Side-chain choices in a nanobody designed against an anti-sigma factor antagonist

The starting design is a nanobody modelled against a mostly helical face of a bacterial anti-sigma factor antagonist. All structures and binding effects described here are computed, not measured. Residues are numbered sequentially along each chain, without an antibody numbering scheme.

Target: MQVQLEAYGHWQVIRVSGQIDSKTVGELRDFIDTELKPSQPVALELTDVPFMSSAGLRTLLTLQRKTQDMGVDLVLIGVADDIADTMKVTGFYQFFTVYDSLQAIPGA

Starting nanobody: EVQLVESGGGLVQPGGSLTLSCAASGFTFSDPDMAWYRQAPGKKRELVAGILIDDLEMYMDSVKGRFTISRDNAKNSVYLQMNSLRAEDTAVYYCATIVDVPVSPDIVEGLLLWGQGTLVTVSS

In silico complex, binder last:
């Protein structure tokens, strides 16, 4: 799994590639804890993430809470169909704002 | 083995309250993700509330402000306090947890485990 920070307008983009599971999720969590800039909205770019486990979903929910506490928006970009299906089956999809691409974000 | 046992269901009048309980056993780790789901007659199962790591609480919009999820790790129990009950809250309520199951060397999937359910009927 690889993770990097990019910019798209005033959005900080966390780009992830590779699967997010209990073996790899620590890298994402550590990146968020050390690299995330305060006071900027966050786009989590998942286009190159083919799979995500419940540990990954838990980390996304923690990120959602963190951005909420910071008073900034969180959006998810390019969620794969089987990841979205897992989020819908668990009912947690409703807590996220999802776009197909960064360009789809309103006002971006 | 992981077992989840719901209790506390019953018949209540609109505007009434109930507390549902879920006794969990068989976990080998602390602080599992726990949730309450419900299934009304003829409808799909839906998430009601969840309590995750760091006691992060999540609620569906239709129950927000009326229902409160909580847990007591010393008792290995999860609760759903339901207030201001409405007829549309009538359902079988399930306590659930998500466990990661390796399905191949490189793939781990979340699997929902839930109990037998407890019936809540809201009727005048």

Asp33 in the nanobody's CDR1 forms a salt bridge with target Arg58. In CDR2, Ile53 also meets that arginine, Leu52 and Leu56 cover target Leu61, Leu56 reaches target Arg65, and Met58 rests on target Phe95. From the framework, Tyr37 hydrogen-bonds to the backbone of target Thr90, and Leu47 lies across target Gly91, Phe92 and Phe95. CDR3 sets Ile98 against target Thr90, while its Asp100 and Asp106 hydrogen-bond to target Ser54 and Gln19, respectively.

1. Asp100→Tyr is expected to reduce affinity. The CDR3 aspartate hydrogen-bonds to both the side chain and the backbone of target Ser54, and with tyrosine the nanobody cannot be placed reliably. A compact carboxylate probably suits this polar spot on a helix better than a bulky ring. The starting sequence remains the working design.

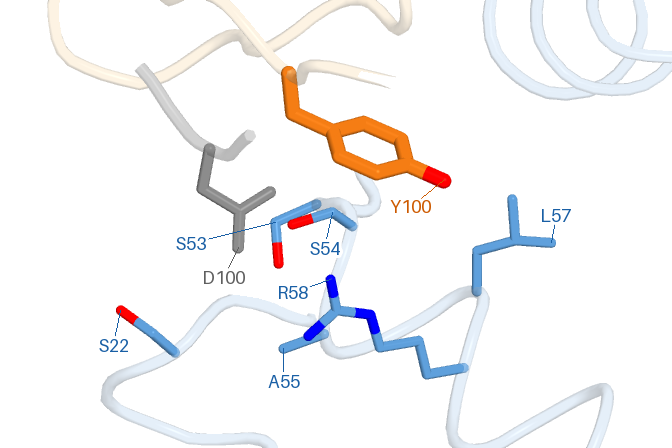
Asp100→Tyr near target Ser53, Ser54 and Arg58, with the old side chain gray, the new one orange and target residues blue. Dashes in these pictures mark polar contacts in a single prediction; the text goes by what most predictions agree on, which may be fewer bonds.

2. Asp106→Gly + Ile107→Gly leaves predicted affinity about the same. CDR3 gives up a backbone hydrogen bond from position 106 to target Gln19, along with a glancing contact between Ile107 and target Phe51. Neither glycine holds a steady contact, so these links to target loops seem to add little here. The pair is not kept.

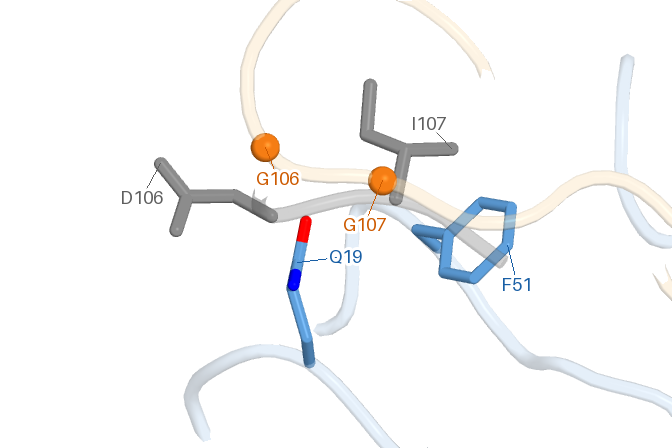
Asp106→Gly + Ile107→Gly with target Gln19 and Phe51.

3. Met58→Ser + Ile107→Arg is strongly disfavored by the calculation. Serine shortens the CDR2 side chain that lies on target Phe95, and arginine puts a charge where isoleucine grazes target Phe51. Lost nonpolar contact is a plausible cause, but the variant yields no trustworthy complex and the two effects cannot be separated.

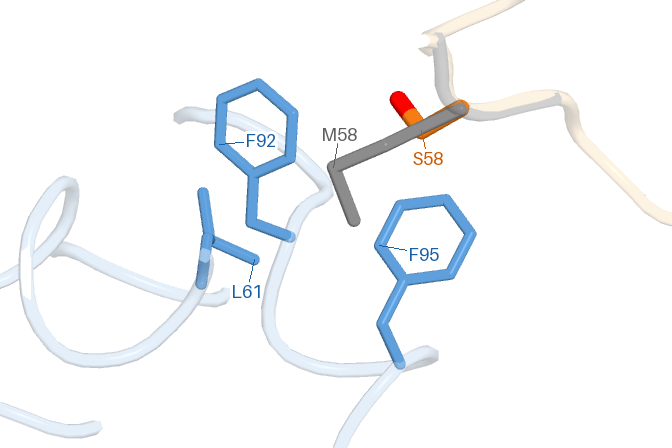
Met58→Ser laid onto the earlier design's pose, with target Leu61, Phe92 and Phe95.

4. With Asp33→Ser + Met58→Lys, predicted affinity falls sharply. Serine cannot form the salt bridge to target Arg58, and lysine brings a charge to the position facing target Phe95. Either could be costly, although the binding geometry is too uncertain to show new contacts. The working design stays as it is.

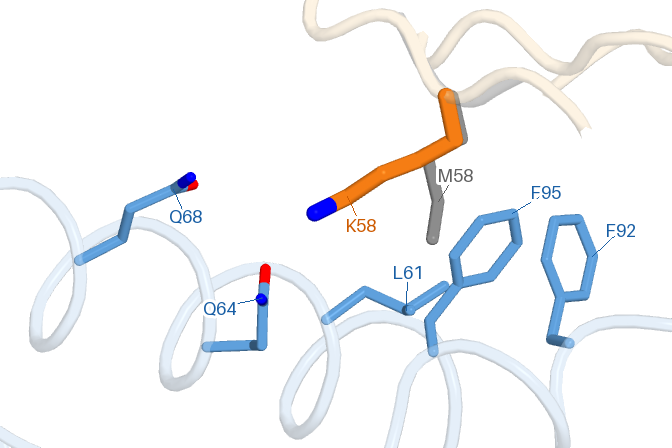
Met58→Lys laid onto the earlier design's pose, with target Leu61, Gln64, Phe92 and Phe95.

5. Gly110→Ile is expected to enhance affinity greatly. Glycine at this CDR3 position has no lasting contact, whereas isoleucine nestles against target Ser53, Ser54 and Thr86. Nanobody Asp100 also settles against Ser54, though Ile98 loses its contact with target Thr90. The branched side chain probably fills empty space between two stretches of the target. This variant becomes the working design.

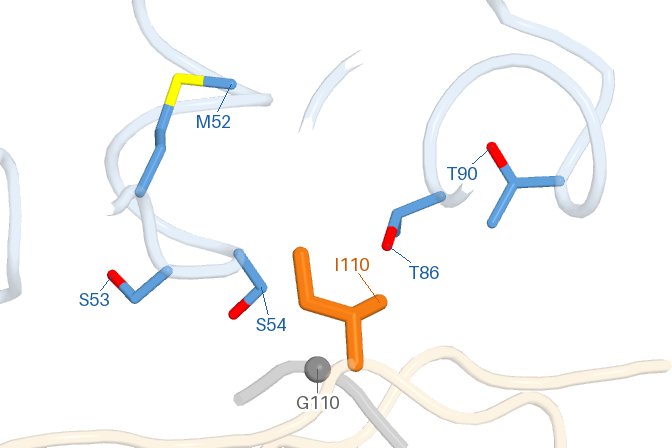
Gly110→Ile among target Ser53, Ser54, Thr86 and Thr90.

6. Ile98→Leu + Asp106→Gly makes no clear difference to the calculation. In CDR3, Ile98 now leans on target Phe92, and leucine exchanges that for light touches on target Ser54, Leu57, Thr90 and Phe92. Gly106 retains the backbone hydrogen bond to target Gln19. The two nonpolar isomers appear comparable in this setting, and the variant is set aside.

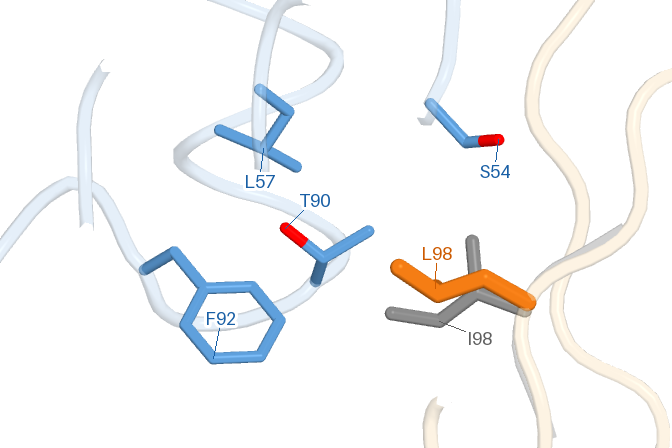
Ile98→Leu with target Ser54, Leu57, Thr90 and Phe92.

7. For Met58→Trp + Asp100→Gln, predicted affinity falls steeply. Tryptophan reaches target Leu61 and Phe92 as well as Phe95, while glutamine keeps a hydrogen bond to target Ser54 but loses the one to its backbone. Nanobody Leu112 gains target Val89, but Leu56, Ile98 and Val108 part from target Leu61, Phe92 and Ser53, respectively. The large ring may displace its neighbors, the missing bond may matter, or both.

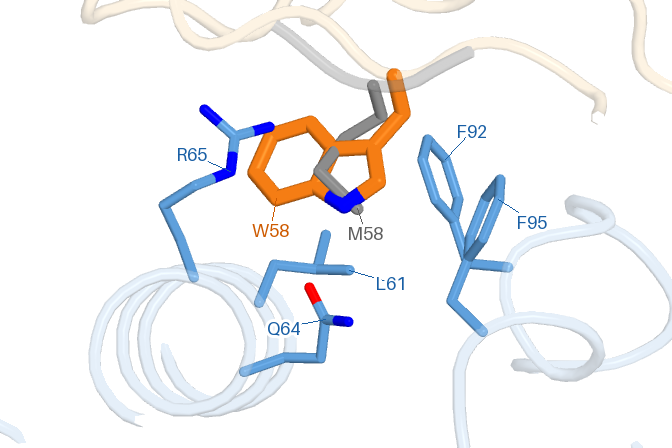
Met58→Trp beside target Leu61, Arg65, Phe92 and Phe95.

8. Asp33→Ser + Asp106→Phe is heavily disfavored by the calculation. Ser33 still touches target Arg58 but has no salt bridge, and Phe106 only skims target Gln19, without the backbone bond. Nanobody Met60 picks up target Gln94 and Phe95, while Leu56 leaves target Leu61. The lost charge pair is the likelier cause, since variant 2 tolerates losing the Gln19 bond, but phenylalanine may carry its own cost.

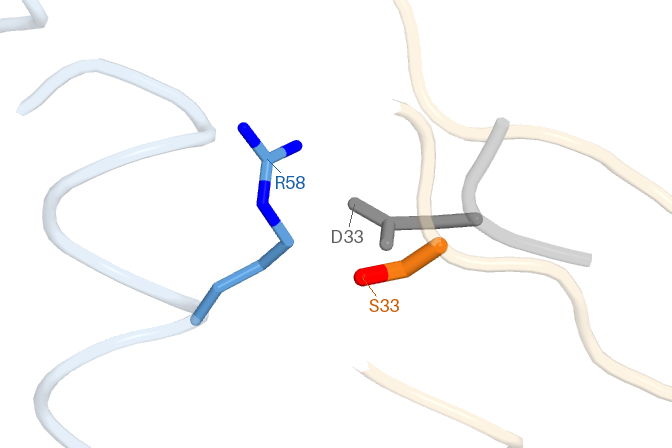
Asp33→Ser next to target Arg58.

9. Tyr59→Ile has little effect on predicted affinity. Both side chains at this CDR2 position merely brush target Phe95, which suggests a peripheral role. Its nanobody neighbors gain contacts, Met58 with target Phe92 and Met60 with target Gln94 and Phe95, without a computed benefit. Tyrosine stays.

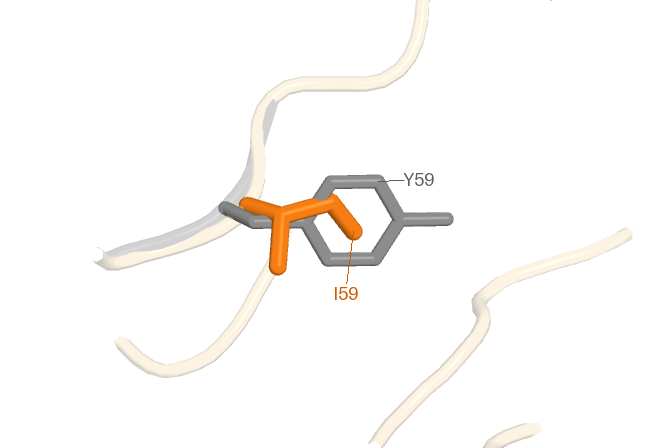
Tyr59→Ile, with no target residue near enough to draw.

10. Asp106→Gly on its own is essentially neutral in the calculation. The hydrogen bond to target Gln19 survives, as it uses nanobody backbone atoms that glycine also has. The carboxylate thus appears dispensable, but removing it brings no clear advantage, and the working design keeps Asp106.

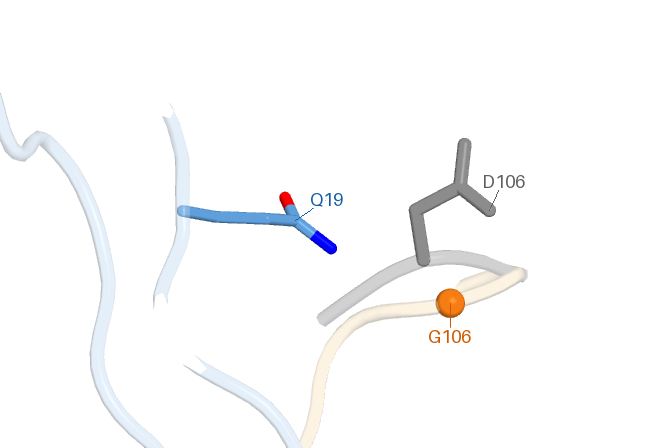
Asp106→Gly next to target Gln19.

11. With Pro32→His + Ile98→Leu, predicted affinity rises. Position 32 in CDR1 has no steady target contact before or after, while position 98 moves from target Phe92 to Ser54. Nanobody Met58 spreads onto target Leu61 and Phe92 as Leu56 lets go of Leu61. Leucine brings no gain in variant 6, so replacing the rigid proline may help the loops settle, but His32 is not tested alone and the contacts leave the cause open. Both substitutions enter the working design.

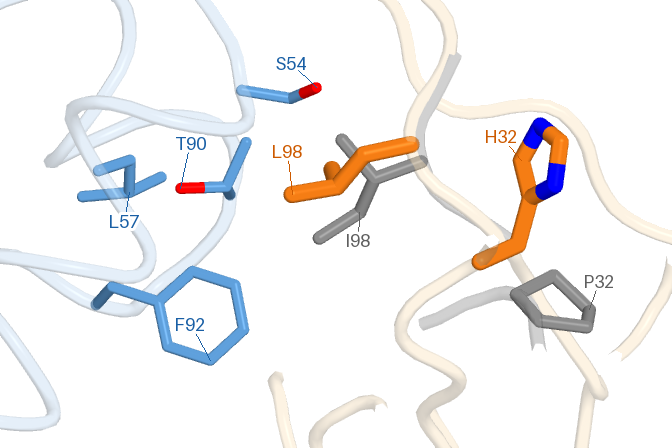
Pro32→His + Ile98→Leu with target Ser54, Leu57, Thr90 and Phe92.

12. Ile110→Ala is expected to reduce affinity substantially. Alanine holds none of isoleucine's contacts with target Ser53, Ser54 and Thr86, and nanobody Met58 also slips off target Phe92. Together with variant 5, this suggests that the site needs a side chain large enough to span the gap, which a methyl group cannot do. Ile110 is retained.

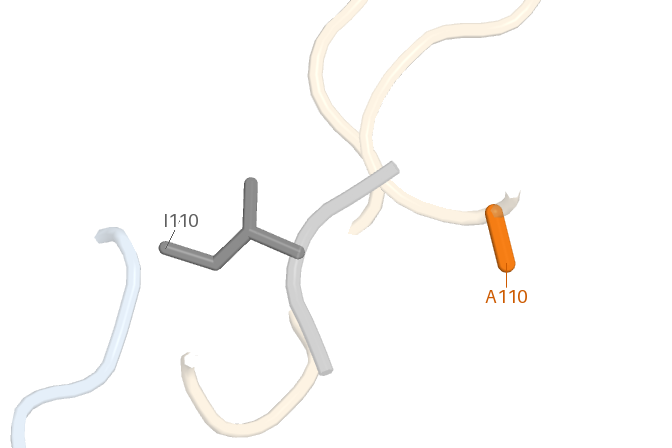
Ile110→Ala, with the old nanobody laid onto the new pose and no target residue near enough to draw.

13. Asp33→Glu + Val108→Lys is strongly disfavored by the calculation. Glutamate preserves the salt bridge to target Arg58 but no longer lies snugly against it. In CDR3, lysine trades valine's contact with target Ser53 for a faint one with target Phe51. The longer acid may fit poorly, or lysine may be a poor replacement for a compact nonpolar group, and this pair cannot tell us which.

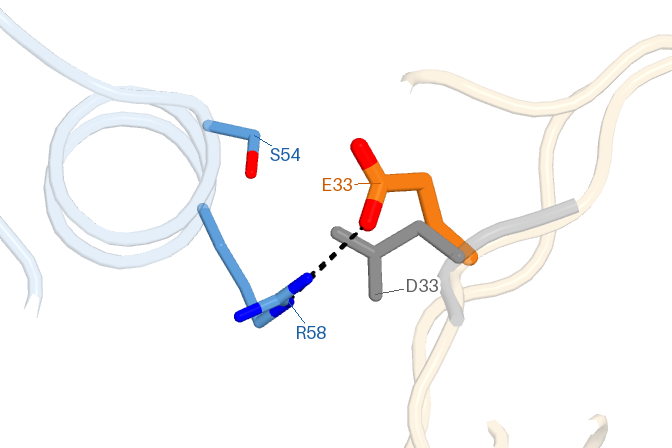
Asp33→Glu with target Ser54 and Arg58.

14. Asp33→Tyr makes predicted affinity fall a long way. The ring lies against target Arg58 and Phe92, but the salt bridge is gone. Nanobody Leu98 gains target Phe92 and Ile110 gains target Leu57, while Ile53 loses Arg58 and Met58 loses Phe92. This variant isolates position 33, and suggests that added surface does not make up for a small acid paired with the arginine.

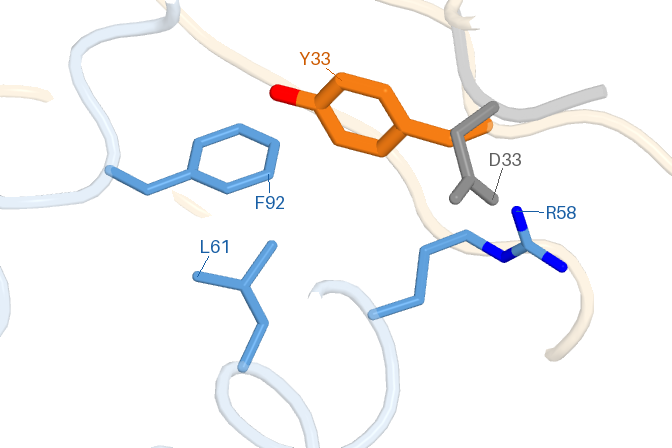
Asp33→Tyr among target Arg58, Leu61 and Phe92.

15. Asp33→Leu + Glu57→Trp is expected to reduce affinity. Leucine contacts target Arg58, Leu61 and Phe92 without a salt bridge, and in CDR2, tryptophan only grazes target Arg65, where Glu57 makes a backbone hydrogen bond. The backbone of nanobody Asp31 now bonds to Arg58 and Leu56 meets target Thr62, but Ile53 loses Arg58 and Leu98 loses target Ser54. The result again fits a preference for aspartate at 33, though Trp57 may share the blame.

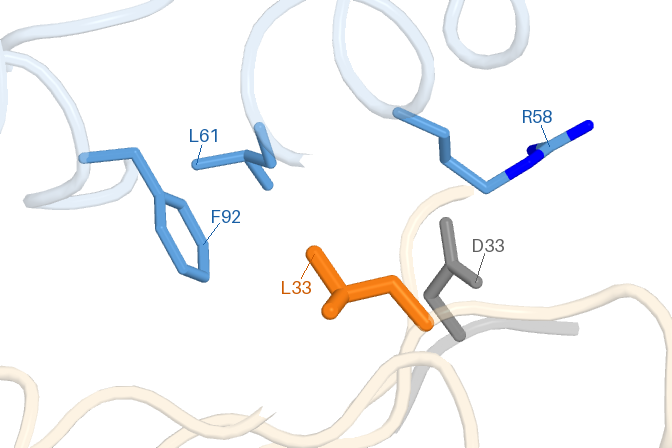
Asp33→Leu among target Arg58, Leu61 and Phe92.

16. Asp106→Gly, applied to the current working design, leaves predicted affinity roughly level. Here the aspartate sits only loosely by target Gln19 and Phe51, and glycine restores the backbone hydrogen bond to Gln19. That bond again seems to count for little, and the substitution is not carried forward.

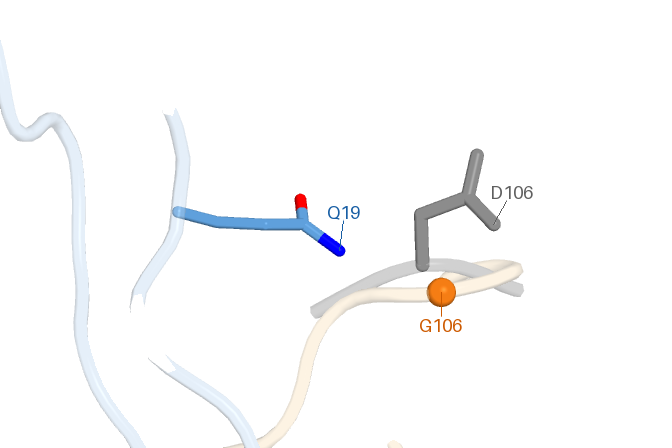
Asp106→Gly shown with target Gln19.

The best design overall is variant 11, which carries Pro32→His + Ile98→Leu + Gly110→Ile. The calculation strongly favors it over the start and models its interface with confidence.

Final nanobody: EVQLVESGGGLVQPGGSLTLSCAASGFTFSDHDMAWYRQAPGKKRELVAGILIDDLEMYMDSVKGRFTISRDNAKNSVYLQMNSLRAEDTAVYYCATLVDVPVSPDIVEILLLWGQGTLVTVSS

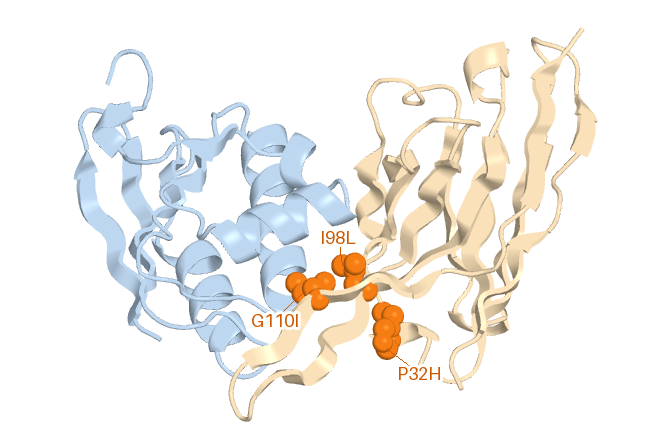
The whole final complex, with the target pale blue, the nanobody pale orange and the side chains that differ from the start as orange spheres.

Against this target, the predictions favor two small acids supported by nonpolar contacts. Nanobody Asp33 pairs with target Arg58, and Asp100 hydrogen-bonds to the side chain and backbone of target Ser54. Position 110 does best with the bulk of isoleucine against target Ser53, Ser54 and Thr86. Flexible Met58 covers target Leu61, Phe92 and Phe95, although its replacements are only tested alongside other substitutions. Framework Tyr37 and Leu47, never varied, cover the region from target Thr90 to Phe95. His32 and Leu98 are favored as a pair, while isoleucine at 59 and glycine at 106 make little difference.

The calculations argue against replacing Asp33, putting a bulky ring at 100 or shrinking Ile110 and, less directly, against a polar, charged or oversized side chain at 58. In these models, extra contacts do not compensate when a variant gives up the salt bridge to target Arg58 or the hydrogen bond to the backbone of target Ser54.